# Shaping a minibinder against FliJ

The surface this binder covers on its target, the flagellar protein FliJ from Nitrospirota, spans a loop near the N terminus, the helix that follows it, and a helical stretch much later in the chain. Aromatic and aliphatic side chains lie there among charged ones.

Target sequence: MKPKEPRFTPLLKYKSFIEDTMRQEMLNEAEKLALEEKRIFALEEIWSQAVEELKERQTRKGDPNEILMYHTYLNHLSLDIDSQRKRVIEAMERFNEKREYLIEATKERKIVEKVVEKGKKGMLDDANREEKKVMNETAQNRYLRDNC

Starting binder, 66 residues in three helices: MTLRELLRRFFRAVRRYVRALERGDDDGVDDASDEIEELLEQLRRAARDLTPDERSAFLRELARHA

Predicted structure:
């Protein structure tokens, strides 16, 4: 009996592979989410600039048709912002889903890791018990020799 | 060999490994361990070049066997 690896070590290697795979998926979704967040920030900047331009034209008593066109443009931007907010929410949901998969994969890896650690301890305890048997038999024999 | 087949063979090898451990079959443990390590390497290679659809199927299949 000379096992090189504790019990379930190959399963631990598999669960670690799964955990690494899920981590990569979560990081990919995090990158996509960051891109969608950049897009909503850009749209909000454009909207803020358009609001300032409209205020400037109203202050200068600009052409009523031009002011109407700005209001129409702002309404379109508002719809684009609403649509982009939905895209951000959807990207966040995908990220959270992959994060949950990673959390579960980590829990499963840790369970198997504890089983491997118990197996390693059991192998050490079995070896220690056998060594104790040999030591007890040897100590009994040494005791008889030394006290004779 | 398909990814589904690789996974099926992998989990079969893991079950064989566990049974060999329970029986104290050291040769069976070594044989199963070698197969598991080989299949893990093949799984890593196969997972590297998946299309998005293939990756989704792969992840679902992994979850079924976990």
């Amino acid at each position: 009996m000379k096992p090189k690896e504790p019990r379930f070590t190959p399963l631990l290697k598999y669960k670690s592979f799964i955990e690494d795979t899920m981590r990569q998926e979560m990081l990919n979704e995090a990158e996509k989410l960051a891109l969608e967040e950049k897009r909503i920030f850009a749209l909000e900047e454009i909207w803020s600039q358009a609001v300032e331009e409209l205020k400037e034209r109203q202050t200068r008593k600009g052409d009523p048709n031009e002011i109407l066109m700005y209001h129409t443009y702002l309404n379109h931007l508002s719809l684009d912002i609403d649509s982009q907010r939905k895209r951000v929410i959807e990207a966040m949901e995908r990220f959270n889903e992959k994060r949950e998969y990673l959390i579960e994969a980590t829990k499963e890896r840790k369970i198997v890791e504890k089983v491997v650690e118990k197996g390693k301890k059991g192998m050490l305890d079995d070896a220690n018990r056998e060594e104790k048997k040999v030591m007890n038999e040897t100590a009994q024999n040494r005791y008889l020799r030394d006290n004779c | 060999m398909t990814l589904r087949e690789l996974l099926r063979r992998f989990f079969r090898a893991v079950r064989r490994y566990v049974r060999a451990l329970e029986r104290g079959d050291d040769d069976g443990v070594d044989d199963a361990s070698d197969e598991i390590e080989e299949l893990l390497e093949q799984l890593r290679r196969a997972a590297r070049d998946l299309t998005p659809d293939e990756r989704s199927a792969f992840l679902r299949e992994l979850a079924r066997h976990a």

All structures and binding outcomes here come from computation, and none is a measurement. Each trial alters the running best and is compared with it, and only improvements carry forward.

## Along the binder's second helix

Trial 1. What does E37W do?

Prediction: It ranks worse. A bulky ring replaces an acid, but neither version docks reliably, so contacts cannot explain the loss.

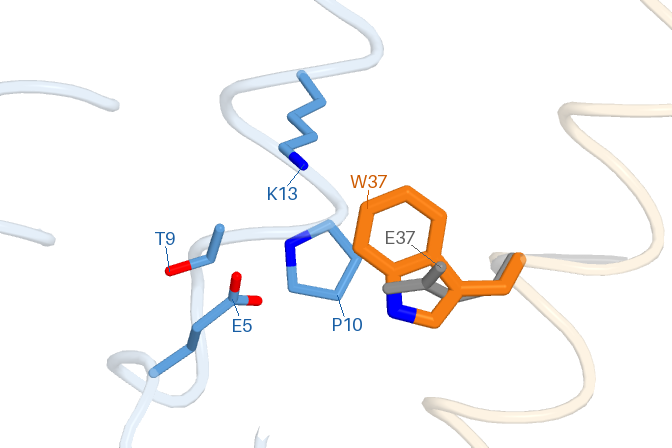
E37W near target E5, T9, P10 and K13, with the old side chain gray, the new orange and target residues blue. Throughout, dashed lines are the polar contacts of just the one model drawn; the text goes by what most predictions agree on, which may be fewer bonds.

Trial 2. Does R44Q make a difference?

Prediction: The ranking is essentially unchanged. With or without this positive charge, the binder's placement stays uncertain.

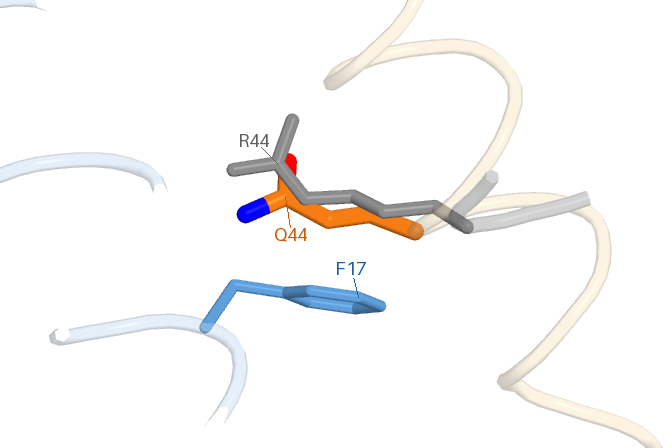
R44Q beside target F17.

Trial 3. How does D30N fare?

Prediction: It is computed to be favorable and is kept. The previously unplaced binder now docks, with its N30 hydrogen bonding to the backbone of target K2 and K4. Unlike aspartate, asparagine can donate to backbone carbonyls, which may explain the gain.

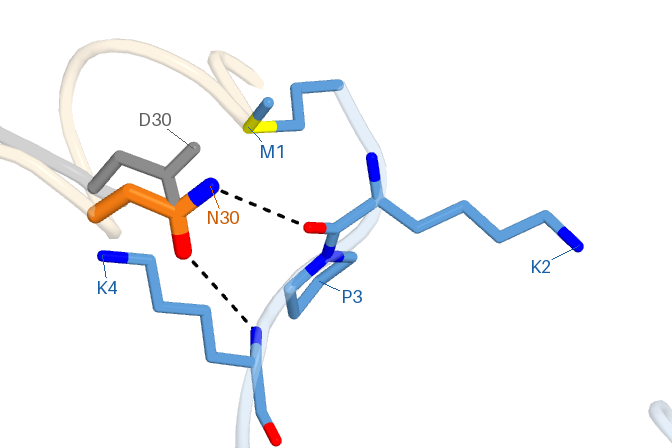
D30N with target M1, K2, P3 and K4.

## The target's N-terminal helix and loop

Trial 4. What follows from L59K, in binder helix 3?

Prediction: The design ranks far worse. Leucine lies against target M22 and E25, whereas lysine leaves no dependable docking. A charge probably suits this partly nonpolar patch poorly.

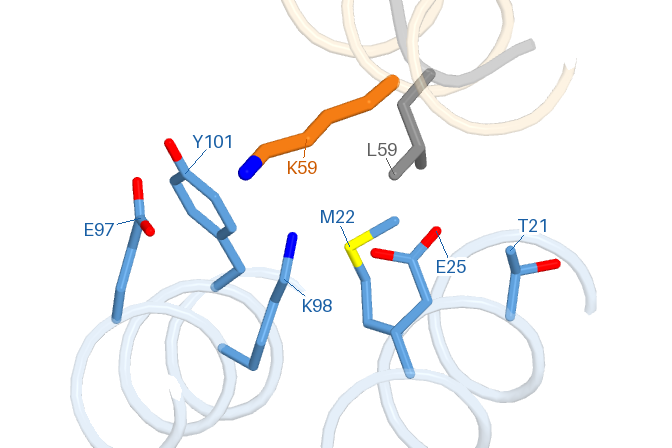
L59K near target T21, M22, E25 and Y101.

Trial 5. What about S33A in helix 2 with A63I in helix 3?

Prediction: The pair outperforms the running best in silico and replaces it. Binder A33 rests on target P10, which serine only grazes, and I63 reaches target M22 and Y101, where alanine has no lasting contact. Both add nonpolar packing, so neither earns sole credit.

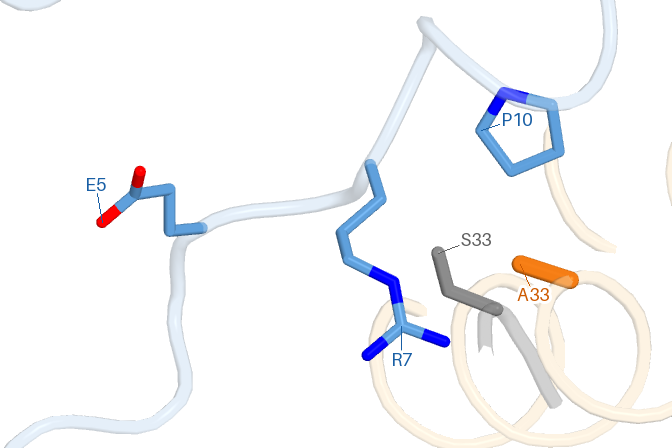
S33A with target E5, R7 and P10.

Trial 6. How does L40F, in helix 2, compare?

Prediction: It ranks worse. The ring retains leucine's contacts with target K13 and F17 and adds target Y14, so the contacts leave the decline unexplained.

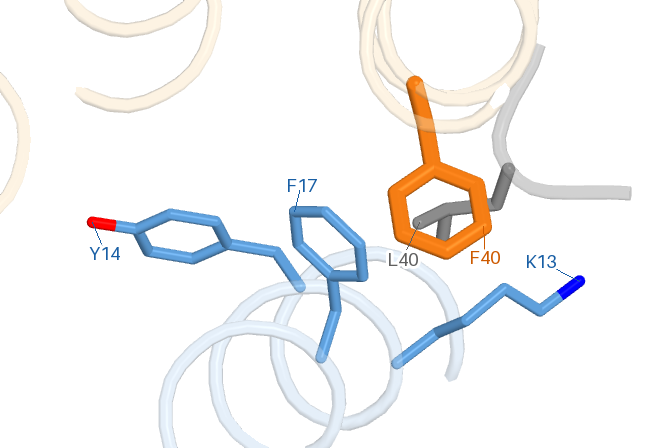
L40F with target K13, Y14 and F17.

Trial 7. What does D26I do at the start of helix 2?

Prediction: It is predicted to stabilize the complex and carries forward. Aspartate touches only target P6, while isoleucine also covers target K4 and E5. Binder D27 gains a salt bridge to target K4, so the benefit plausibly comes from wider coverage of the loop.

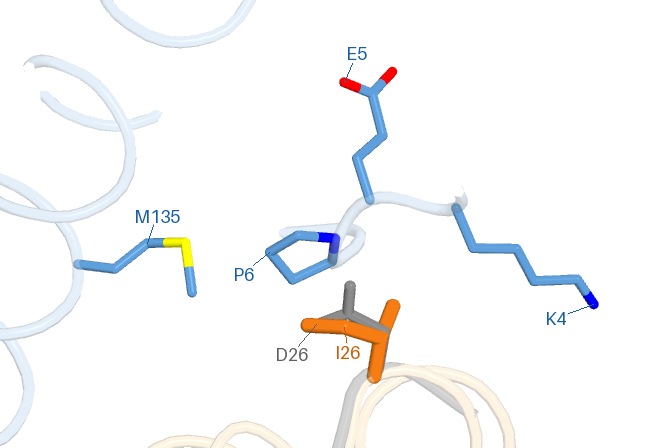
D26I with target K4, E5 and P6.

Trial 8. What happens with A33L?

Prediction: The design underperforms by a large margin in silico. The binder shifts, and position 33 leaves target P10 to merely brush target K13. Binder Y17 and L21 lose target L11 and F8, respectively. Leucine seems too large for this spot.

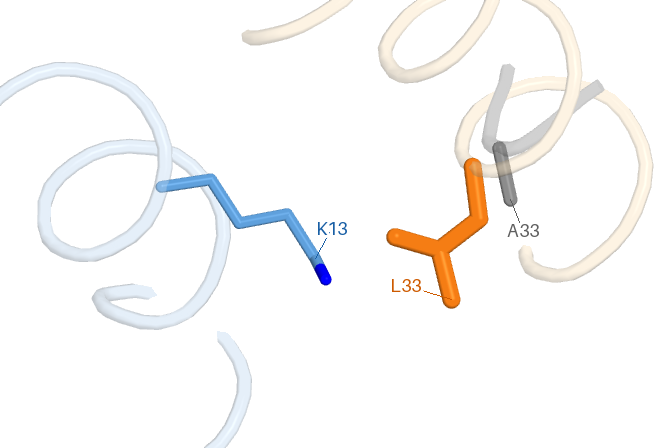
A33L beside target K13.

Trial 9. How do L40F and L59Y fare together?

Prediction: They rank better, and both are kept. In a shifted pose, binder Y59 trades leucine's contact with target E25 for target F17, I18 and T21, a plausible bed for a ring. Binder F40 lies on target Y14 and F17. L40F alone ranks worse in trial 6, which hints at a role for tyrosine, but the backgrounds differ.

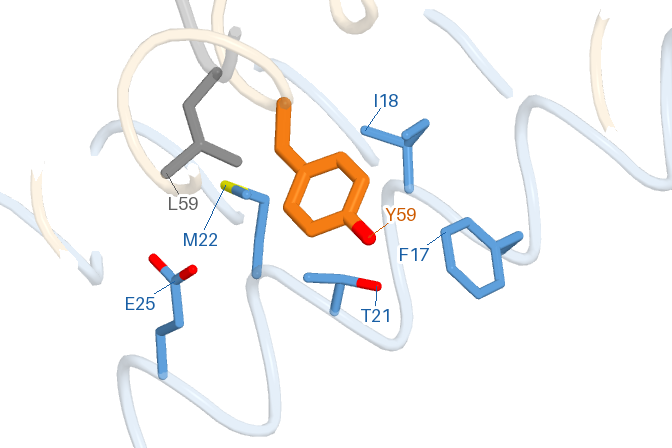
L59Y with target F17, I18, T21 and E25.

## Contacts across all three binder helices

Trial 10. What is the effect of Y17T, in helix 1?

Prediction: It is computed to be unfavorable. Tyrosine hydrogen bonds to the backbone of target R7 and covers target P10 and L11. Threonine, apparently too short for either job, only skims target L11.

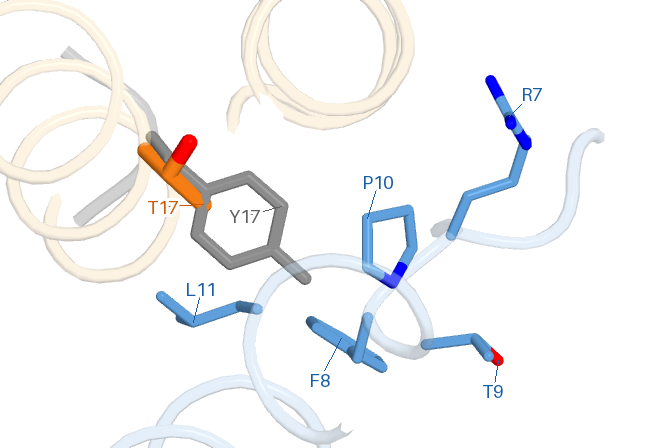
Y17T with target R7, P10 and L11.

Trial 11. What comes of pairing E37A with I63A?

Prediction: The pair is predicted to destabilize the complex greatly. Binder position 37 loses its salt bridge to target R7. Position 63 keeps its backbone hydrogen bond to target K15 but gives up target M22, Y101, E104 and A105. Either loss could dominate.

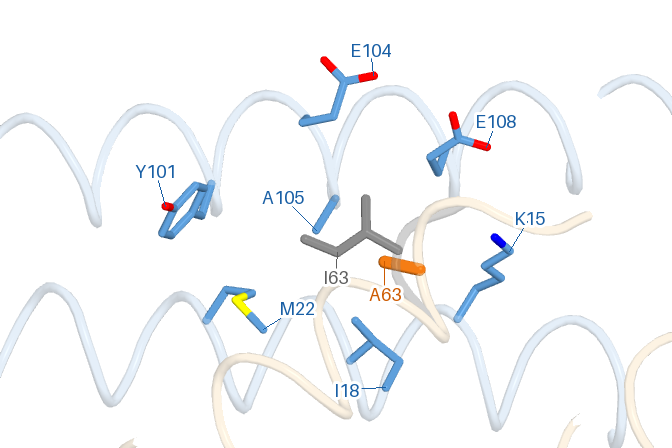
I63A with target K15, M22, Y101, E104 and A105.

Trial 12. And L21P in helix 1, with D25E in the following loop?

Prediction: This design ranks far worse. Proline abandons leucine's packing on target F8 and V116 and may also distort the helix. Glutamate loses only a faint touch on target M123, though its share cannot be separated.

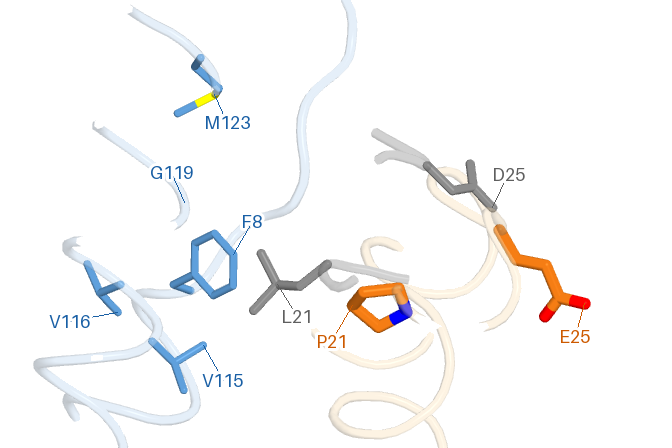
L21P and D25E near target F8, V116 and M123.

Trial 13. How do S56R and I63L, both in helix 3, perform?

Prediction: They underperform in silico. Serine's hydrogen bond to target K98 gives way to a positive charge near that lysine, a likely repulsion. Binder L63 gains target I18 but loses target Y101, E104 and the backbone bond to K15. Both substitutions may contribute.

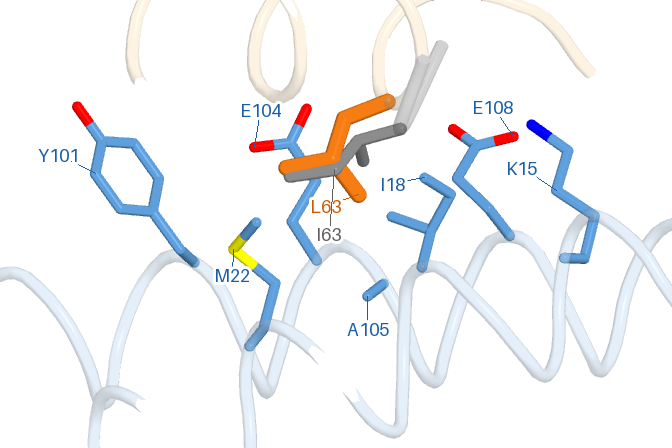
I63L with target K15, I18, M22, Y101 and E104.

## The target's loop and aromatic patch

Trial 14. Does D27W, early in helix 2, matter?

Prediction: It ranks about level and is not kept. Tryptophan finds no steady partner, and the salt bridge to target K4 disappears, suggesting that this bridge contributes little.

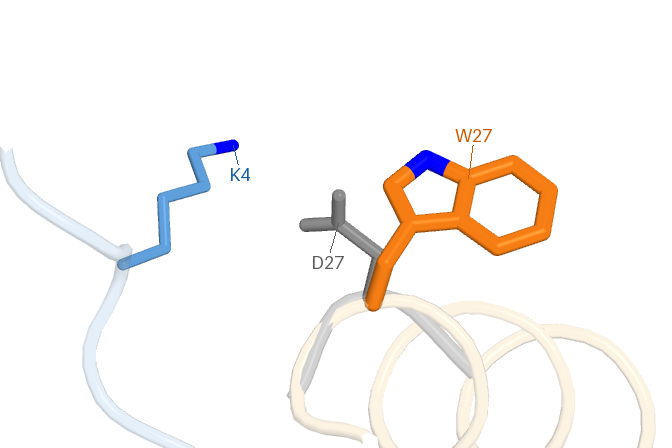
D27W beside target K4.

Trial 15. What if D27L accompanies F40W?

Prediction: The combination is computed to be neutral. Binder L27 gives up the bridge to target K4 and just grazes target K2, while W40 covers target Y14 and F17 as phenylalanine does.

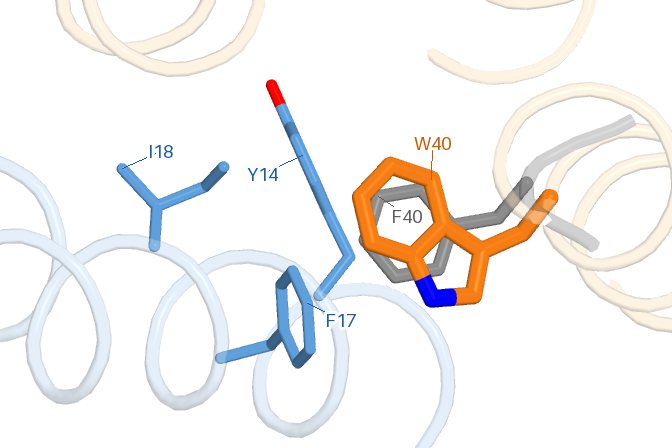
F40W with target Y14, F17 and I18.

Trial 16. What does the reversal N30D do?

Prediction: It is predicted to destabilize the complex. Asparagine hydrogen bonds to the backbone of target E5 and R7. Aspartate keeps target R7 and touches P6 but loses E5. As in trial 3, a side-chain donor appears useful.

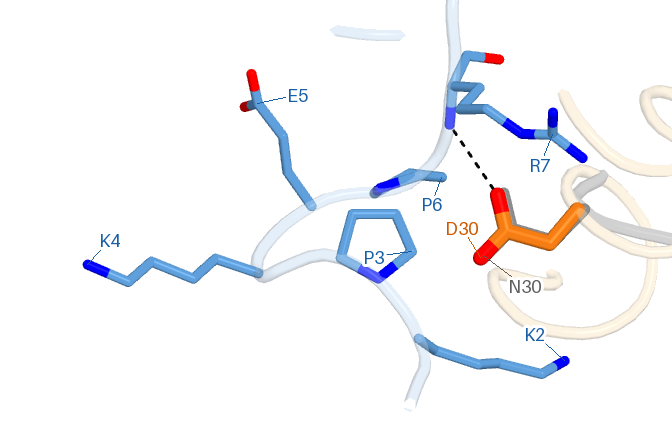
N30D with target E5, P6 and R7.

Trial 17. How does N30Q fare alongside L62W, in helix 3?

Prediction: The pair is computed to be strongly unfavorable. Glutamine, one carbon longer, loses asparagine's hydrogen bonds to the target loop. Binder W62 adds target F17 to its packing, but the backbone bonds from binder positions 62 and 63 to target Y14 and K15 vanish. Either site could be responsible.

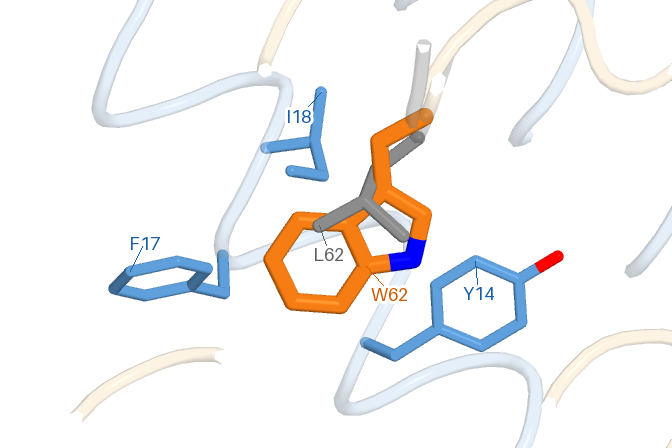
L62W with target Y14, F17 and I18.

Trial 18. What does F40W do alone?

Prediction: The ranking holds steady, so phenylalanine stays. Either ring lies on target Y14 and F17, and contacts gained and lost elsewhere seem to cancel.

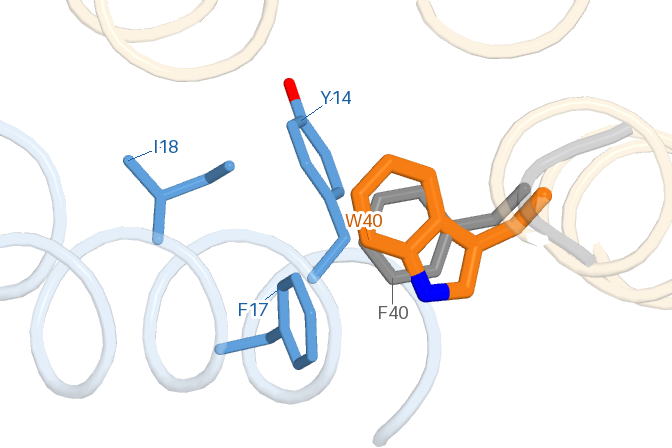
F40W beside target Y14, F17 and I18.

Trial 19. What about I26V with T51P, in the loop before helix 3?

Prediction: Together they rank better and are kept. Valine retains target P6 but drops target K4, and binder position 51 has no steady target contact before or after. Binder V29, N30 and I36 gain packing on target M123, P6 and P10, respectively. Proline might stiffen its loop, but neither substitution is tested alone.

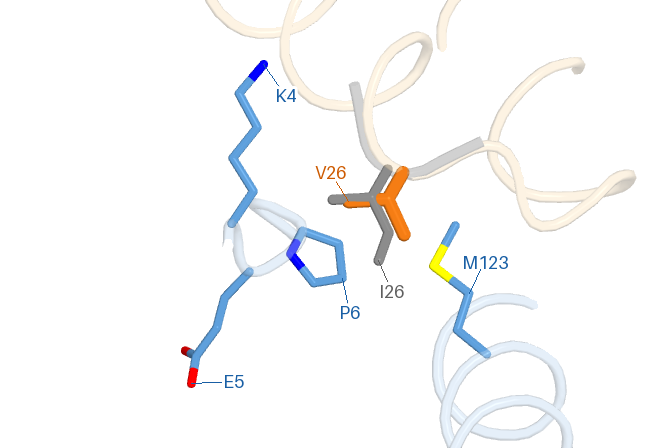
I26V with target K4, E5, P6 and M123.

## The whole interface

The overall best design comes from trial 19 and carries D26V, D30N, S33A, L40F, T51P, L59Y and A63I. It ranks far better than the start, and its interface is predicted with confidence.

Final sequence: MTLRELLRRFFRAVRRYVRALERGDVDGVNDAADEIEELFEQLRRAARDLPPDERSAFYRELIRHA

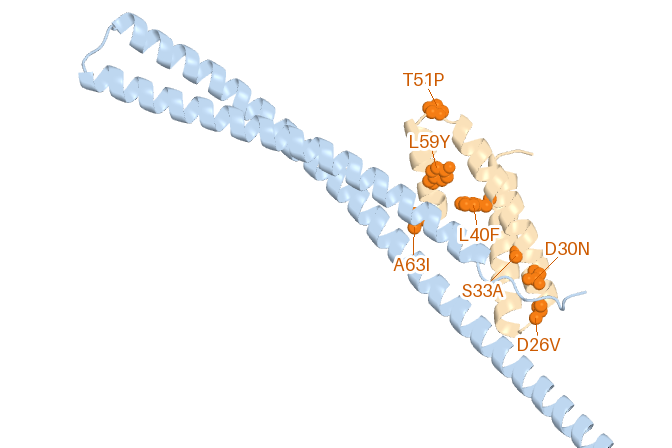
The final complex, with the target pale blue, the binder pale orange and side chains that differ from the start as orange spheres.

Around the target's loop and P10, the predictions favor a binder with a branched nonpolar residue at 26, asparagine at 30 and tyrosine at 17 for hydrogen bonds to the target backbone, and a small residue at 33. The best design also keeps leucine at 21 against target F8 and V116, and acids at 34 and 37 paired with target R7.

Along the target's helices, they favor tyrosine at binder position 59 together with phenylalanine or tryptophan at 40, and isoleucine at 63 spanning target M22 and Y101.

They disfavor leucine at 33, threonine at 17, aspartate at 30, tryptophan at 37 and lysine at 59. Paired substitutions give less certain warnings against proline in helix 1, a positive charge at 56 beside target K98, enlarging 30 or 62, and trimming 37 or 63 to alanine.